# Mutating a minibinder against phosphoribosyl-ATP pyrophosphatase

The target is phosphoribosyl-ATP pyrophosphatase from the PVC group.

Target sequence: MPESLLPLDRLMTTLRTRAAERPEGSYTTKLMNGGAEAIGRKIREEAEELIEAADEPDEAGRQHAIYEAGDLIYHAMVLMAWRGIELDEVAAELARREGTSGLVEKASRPAKKDSGTADS

Starting binder: SEEERRRRHRRNYLLKRKTQDAKLSGDEEAILELAKEVKNTEDPEEREELKEALEMKLDMPGDKIEKLMSQ

Modelled complex:
């Protein structure tokens, strides 16, 4: 795993432990006890804040957007941990899309196959 | 209004960033000043949002945040 991505892996490990242990007084415990509804509210909030930050000019706006992207990713990973989803399962799905997109374009165009997407 | 929402979101961001920086540096006086700023926020809805930001970045329950705000 690239060194730049190790913080995400460490965060995912921490959140998996938090989902199992639910320590009292933790912010993540509060969210996880509220389930998809509580966590989803935070995801929507951080997504809106990221979009607004991305529209701000200059380097200050770029730094603001980086911060809010971190908060959005954090809350998405809280939801994943709550549901028992591992980070490598998401990565495997994205990798499958890369192969499916390339394979379908070269080999054939069957109507049932997901043919359009190399993106995540 | 959209202008007011953007202003509240930017204030929330600055509070989160300052709180996280203060926690990382162990600057307890700065944390108390930020808690006081949240206490002095007139709008109850905005105050609750900022209180949640403190809960998140300090990893503290709301009743402990209330104690900080009462200092």
């Amino acid at each position: 795993m690239p060194e730049s991505l190790l913080p995400l892996d460490r965060l995912m490990t921490t959140l998996r432990t938090r989902a199992a242990e639910r320590p009292e007084g933790s912010y993540t415990t509060k969210l996880m006890n509220g389930g998809a509804e509580a966590i989803g509210r935070k995801i929507r909030e951080e997504a809106e804040e990221l979009i607004e930050a991305a529209d701000e000019p200059d380097e200050a706006g770029r730094q603001h957007a980086i911060y809010e992207a971190g908060d959005l990713i954090y809350h998405a990973m809280v939801l994943m941990a709550w549901r028992g989803i591992e980070l490598d399962e998401v990565a495997a799905e994205l990798a499958r899309r890369e192969g499916t997109s390339g394979l379908v374009e070269k080999a054939s165009r069957p109507a049932k196959k997901d043919s359009g997407t190399a993106d995540s | 209004s959209e202008e007011e929402r953007r202003r509240r979101h930017r204030r929330n961001y600055l509070l989160k960033r300052k709180t996280q920086d203060a926690k990382l540096s162990g600057d307890e006086e700065a944390i108390l000043e930020l808690a006081k700023e949240v206490k002095n926020t007139e709008d109850p809805e905005e105050r609750e949002e900022l209180k949640e930001a403190l809960e998140m970045k300090l990893d503290m329950p709301g009743d402990k945040i209330e104690k900080l705000m009462s200092q």

None of these binders has been made or tested; all structures and binding effects are predictions.

## 1. Q20H/D59G

The binder's Q20, in helix 1, rests against and hydrogen-bonds to target Y67. Its loop residue D59 forms a salt bridge with target R18 and a hydrogen bond to the backbone of target Y27.

This design scores far below the start. Both new residues only graze the target, and either loss could be responsible.

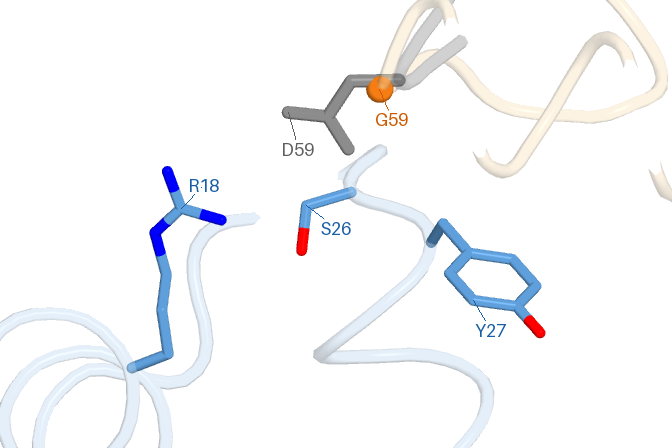
D59G near target R18, S26 and Y27, with the old side chain gray, the new residue orange and target residues blue. These views use one predicted model apiece and draw its polar contacts as dashes; the description keeps to bonds found in a majority of the models.

## 2. D59G

Here glycine alone replaces the aspartate that holds target R18 and Y27. The design again ranks far lower than the start. Glycine makes neither bond and may also loosen the loop. This mutation is enough for a large drop, leaving the effect of Q20H unknown.

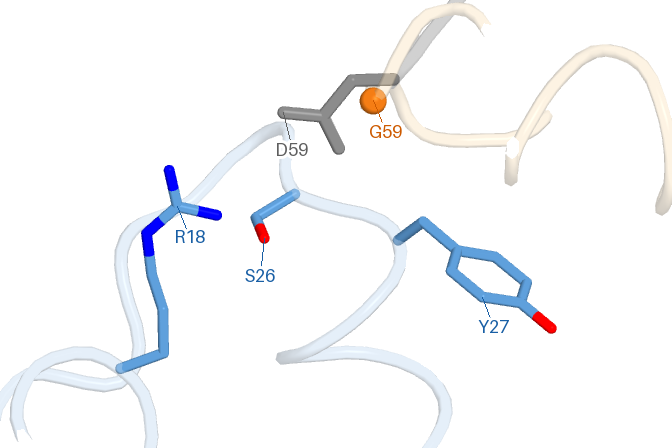
D59G beside target R18, S26 and Y27.

## 3. Y13I

Binder Y13, in helix 1, lies against target H64 and Y67. Isoleucine is predicted to impair binding severely. The binder can no longer be placed reliably, which suggests that a branched hydrophobic group cannot stand in for the flat ring.

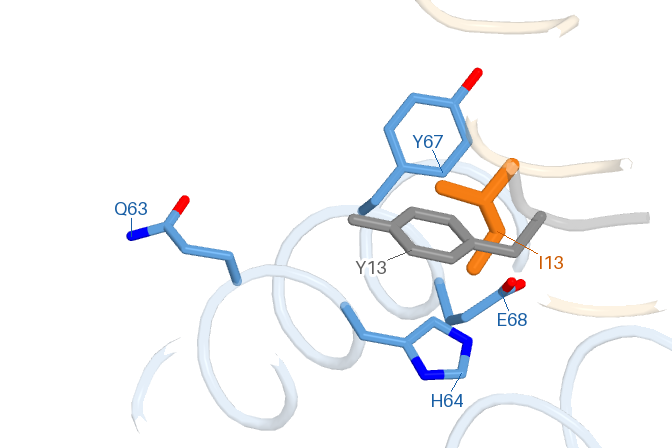
Y13I with target Q63, H64, Y67 and E68.

## 4. Y13S/K57V

Serine replaces the ring that meets target H64 and Y67. In helix 3, valine replaces K57, which pairs with target D71 and both touches and hydrogen-bonds to Y67.

The pair scores far below the start, and its position on the target is uncertain. Losing the ring, the charge or both could explain this.

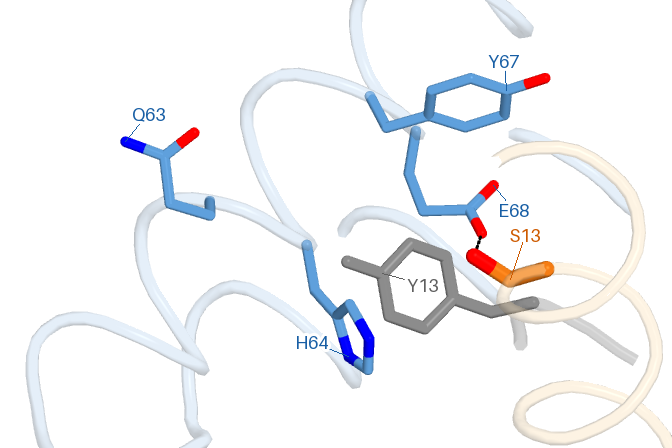
Y13S near target Q63, H64, Y67 and E68.

## 5. E55W

In helix 3, binder E55 forms a salt bridge with target K30. With tryptophan the design ranks about level, so the start remains the running best.

W55 covers target G25, S26, Y27 and K30 and hydrogen-bonds to the G25 backbone, while binder E52 picks up a bridge to K30. These gains may simply offset the lost pairing.

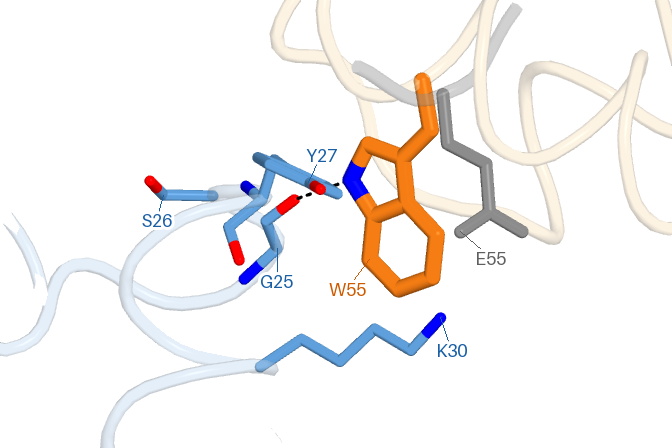
E55W beside target G25, S26, Y27 and K30.

## 6. N12K

Binder N12, in helix 1, only brushes target E49. Lysine is predicted to improve binding, and N12K is carried forward in the new running best.

K12 bridges to target E45 and E49. Reaching these acids apparently outweighs both the nearby positive charge of target K42 and a lost bridge between binder R5 and target E48.

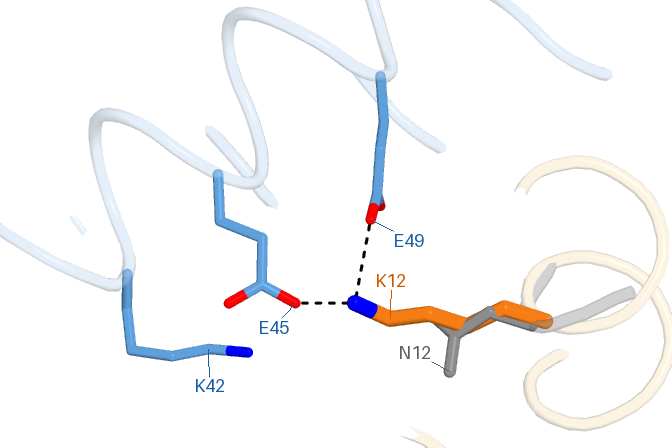
N12K with target K42, E45 and E49.

## 7. Y13N

Asparagine takes the place of the tyrosine resting on target H64 and Y67. The result ranks far lower than the running best.

N13 touches and hydrogen-bonds to H64 but loses Y67. Binder R6 also loses target D55, and binder M56 loses target Y74. A hydrogen bond seems a poor substitute for the ring's broad surface.

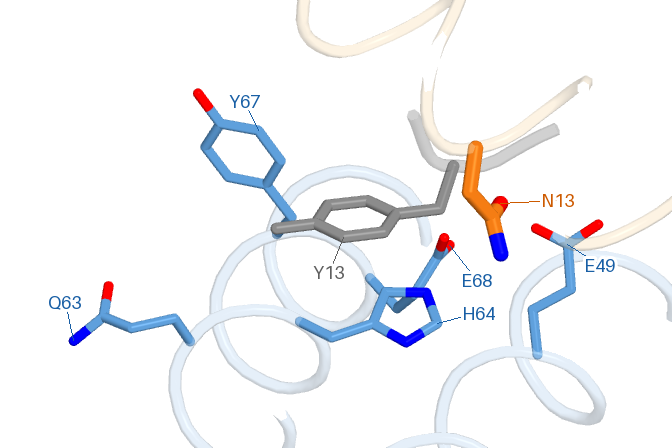
Y13N among target E49, Q63, H64, Y67 and E68.

## 8. D59N

In the running best, D59 pairs with target R18 and hydrogen-bonds to target S26 and the Y27 backbone. Asparagine scores below it.

N59 keeps the backbone bond and still touches S26, but the salt bridge is gone, as are the same R6 and M56 contacts as in design 7. Since the two side chains are similar in shape, charge probably matters here.

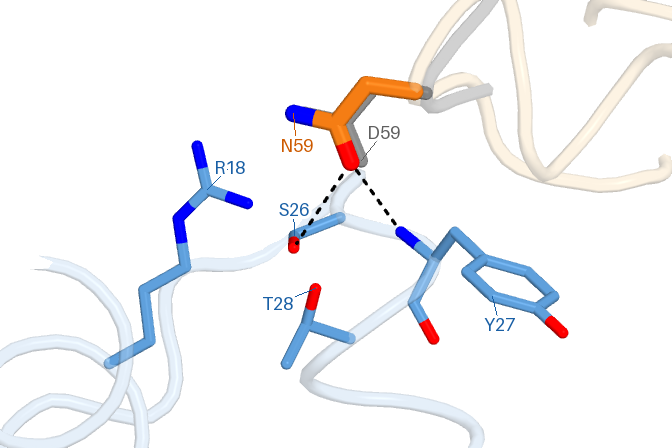
D59N near target R18, S26, Y27 and T28.

## 9. R6N

Early in helix 1, binder R6 forms a salt bridge with target D55. The mutation is predicted to impair binding. N6 finds no lasting partner, presumably because it is short and uncharged.

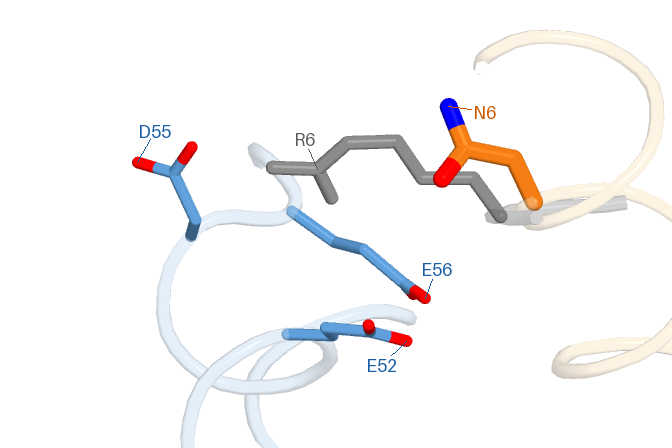
R6N with target E52, D55 and E56.

## 10. R6H/M56L

Histidine replaces the arginine paired with target D55. Leucine replaces M56 in helix 3, which nestles among target Y27, D71, Y74 and H75. Together they rank lower than the running best.

H6 touches target E52 but makes no salt bridge. L56 keeps the aromatic neighbors and loses D71, while binder E52 and E55 gain contact with target Y27. Either mutation could account for the decline.

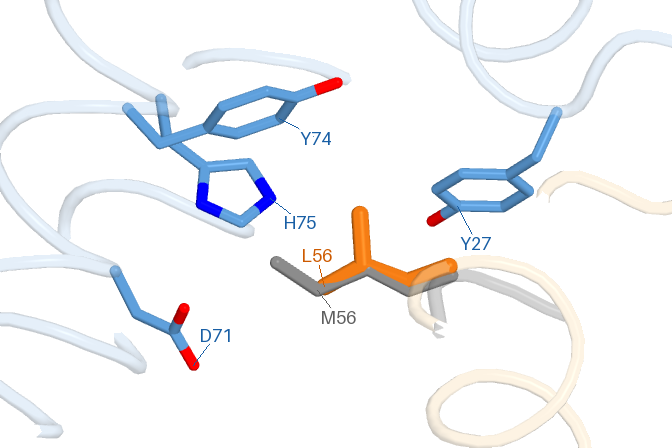
M56L among target Y27, D71, Y74 and H75.

## 11. E55M/D59G

Two binder acids change: E55, paired with target K30, and D59, bonded to target R18, S26 and Y27. The design scores far below the running best.

M55 lies against Y27 and K30, while G59 hardly reaches the target. Glycine is the likely cause, given its effect alone in design 2.

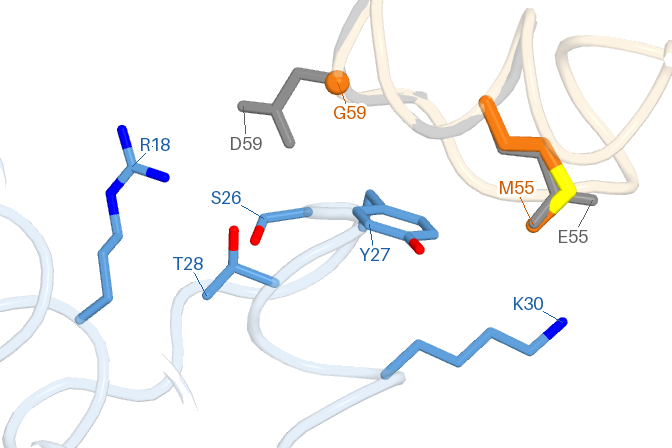
E55M/D59G near target R18, S26, Y27, T28 and K30.

## 12. R17K

Binder R17, in helix 1, leans on target Y67. Lysine leaves predicted binding essentially unchanged and is not kept.

K17 makes the same contact, and binder R5 regains its bridge to target E48. Either long side chain seems able to supply the packing.

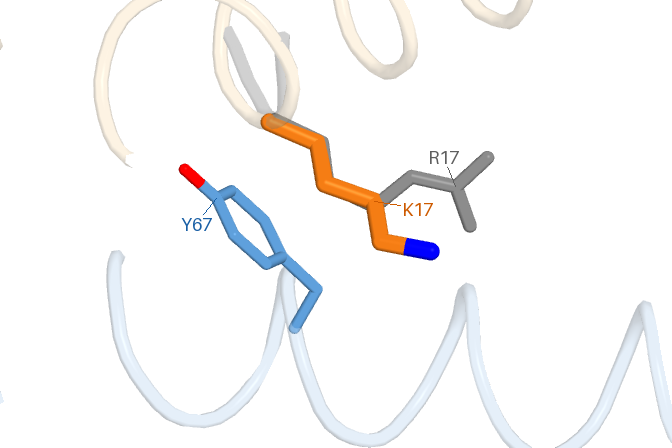
R17K beside target Y67.

## 13. K12L

Leucine replaces the lysine that bridges target E45 and E49 near target K42. This design ranks lower.

L12 merely skims E49, and bridges from binder R6 to target D55 and binder K16 to target E49 also disappear. As with N12K, the comparison points to a preference for positive charge here.

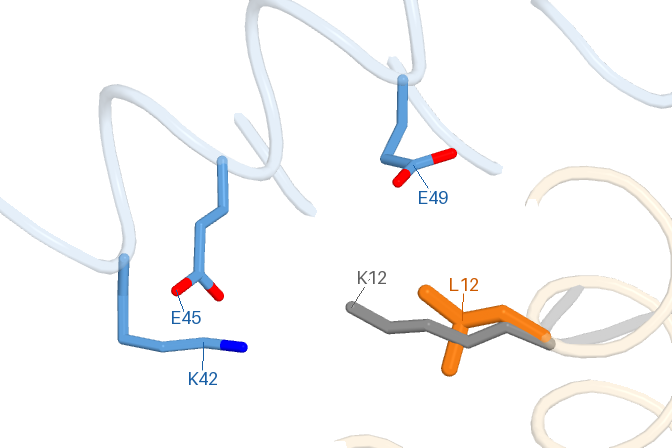
K12L with target K42, E45 and E49.

## 14. K57E

This mutation reverses the charge of binder K57, which contacts target Y67 and pairs with target D71. It is predicted to impair binding greatly.

E57 still hydrogen-bonds to Y67, but now sets an acid beside D71. Binder K16 loses its bridges to target E49 and E68, and binder M56 loses D71, so repulsion probably disturbs the surrounding interface too.

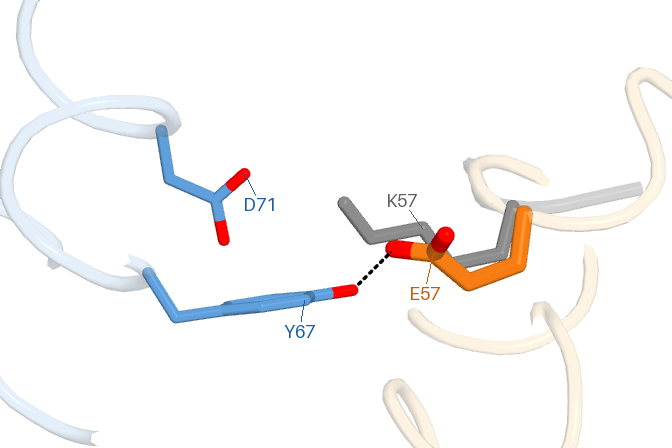
K57E beside target Y67 and D71.

## 15. R17G/D59T

Glycine replaces the arginine lying on target Y67, and threonine replaces the aspartate bonded to target R18, S26 and Y27. The combination scores far below the running best.

G17 scarcely meets Y67, T59 retains only the Y27 backbone bond, and binder P61 leaves target G25. Lost packing, lost charge and a more flexible helix could each contribute.

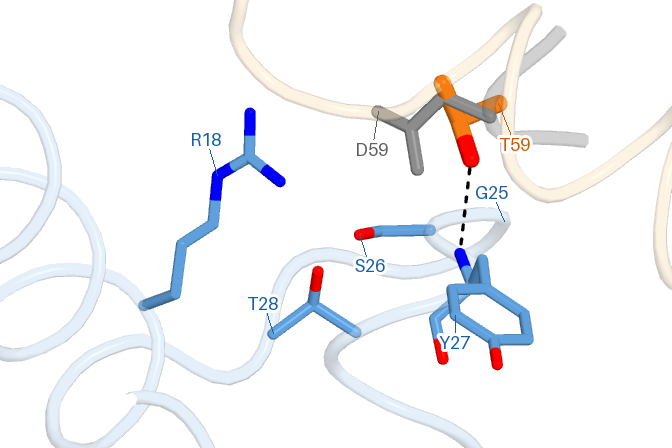
D59T near target R18, G25, S26, Y27 and T28.

## 16. R10K/M56Y

Binder R10, in helix 1, forms a salt bridge with target E56, while binder M56 sits among target Y27, D71, Y74 and H75. This design scores above the running best, and both mutations are carried forward.

Y56 keeps methionine's neighbors and adds a hydrogen bond to D71. K10 gives up its bridge, while binder R5 regains target E48. The tyrosine plausibly suits this aromatic, partly polar site, though neither mutation is tried alone.

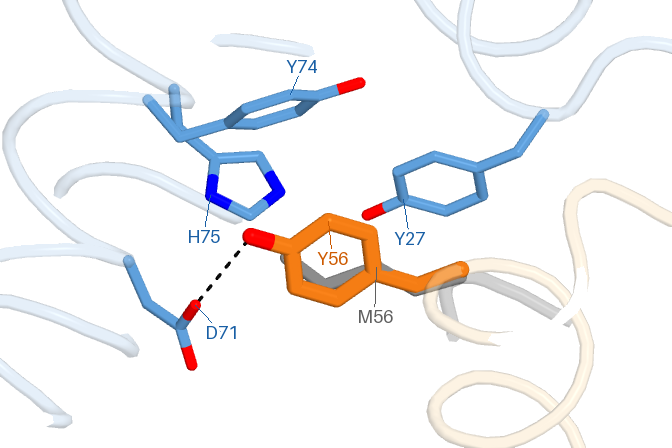
M56Y among target Y27, D71, Y74 and H75.

## 17. Y13E/E52R

Glutamate replaces the ring against target H64 and Y67. Arginine replaces binder E52 in helix 3, which bridges target R41 and K42 close to target E45.

The design ranks far lower, with no dependable placement to show why. The earlier Y13 mutations make the missing ring a suspect, but arginine might also repel R41 and K42.

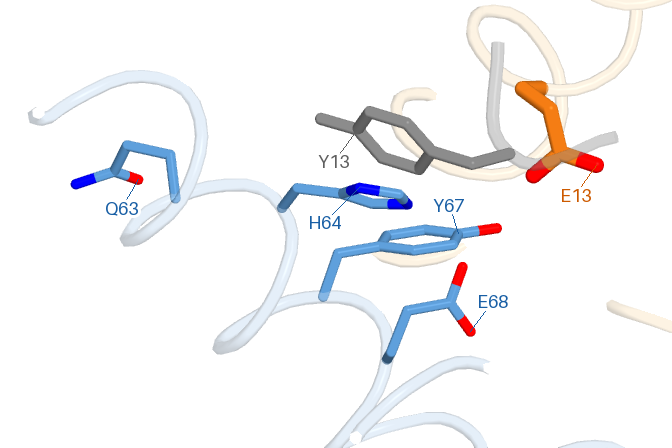
Y13E with target Q63, H64, Y67 and E68.

## The final design and what the target favors

The best design is N12K plus R10K/M56Y. It ranks far higher than the start, and its interface is predicted with confidence.

Final binder: SEEERRRRHKRKYLLKRKTQDAKLSGDEEAILELAKEVKNTEDPEEREELKEALEYKLDMPGDKIEKLMSQ

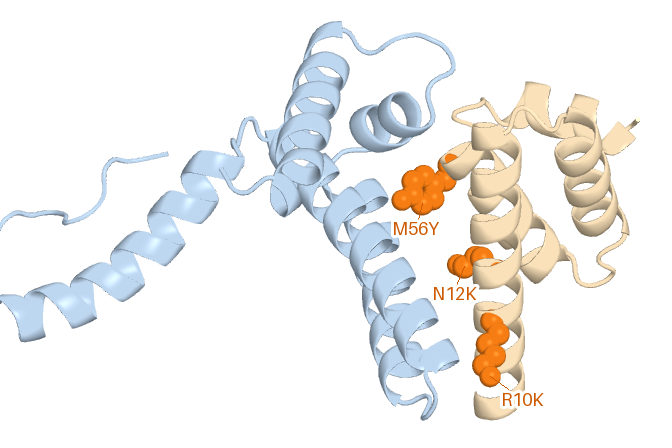
The final complex, with the target pale blue, the binder pale orange and the side chains of R10K/N12K/M56Y as orange spheres.

The predictions favor positive side chains facing the target's acids. Binder K12 reaches E45 and E49, and binder K57 reaches D71. Binder R5 and K16 also form salt bridges, although neither is varied.

They also favor tyrosine at binder position 13, against target H64 and Y67, and aspartate at 59, where it meets target R18 and the Y27 backbone. Tyrosine at 56 appears to fit among target Y27, D71, Y74 and H75, at least alongside R10K. There is more freedom at 17 and 55, which tolerate lysine and tryptophan respectively.

The changes to avoid, by these predictions, are removing the ring at 13, putting glycine or a neutral side chain at 59, placing an acid at 57, and giving up the positive charge at 6 or 12.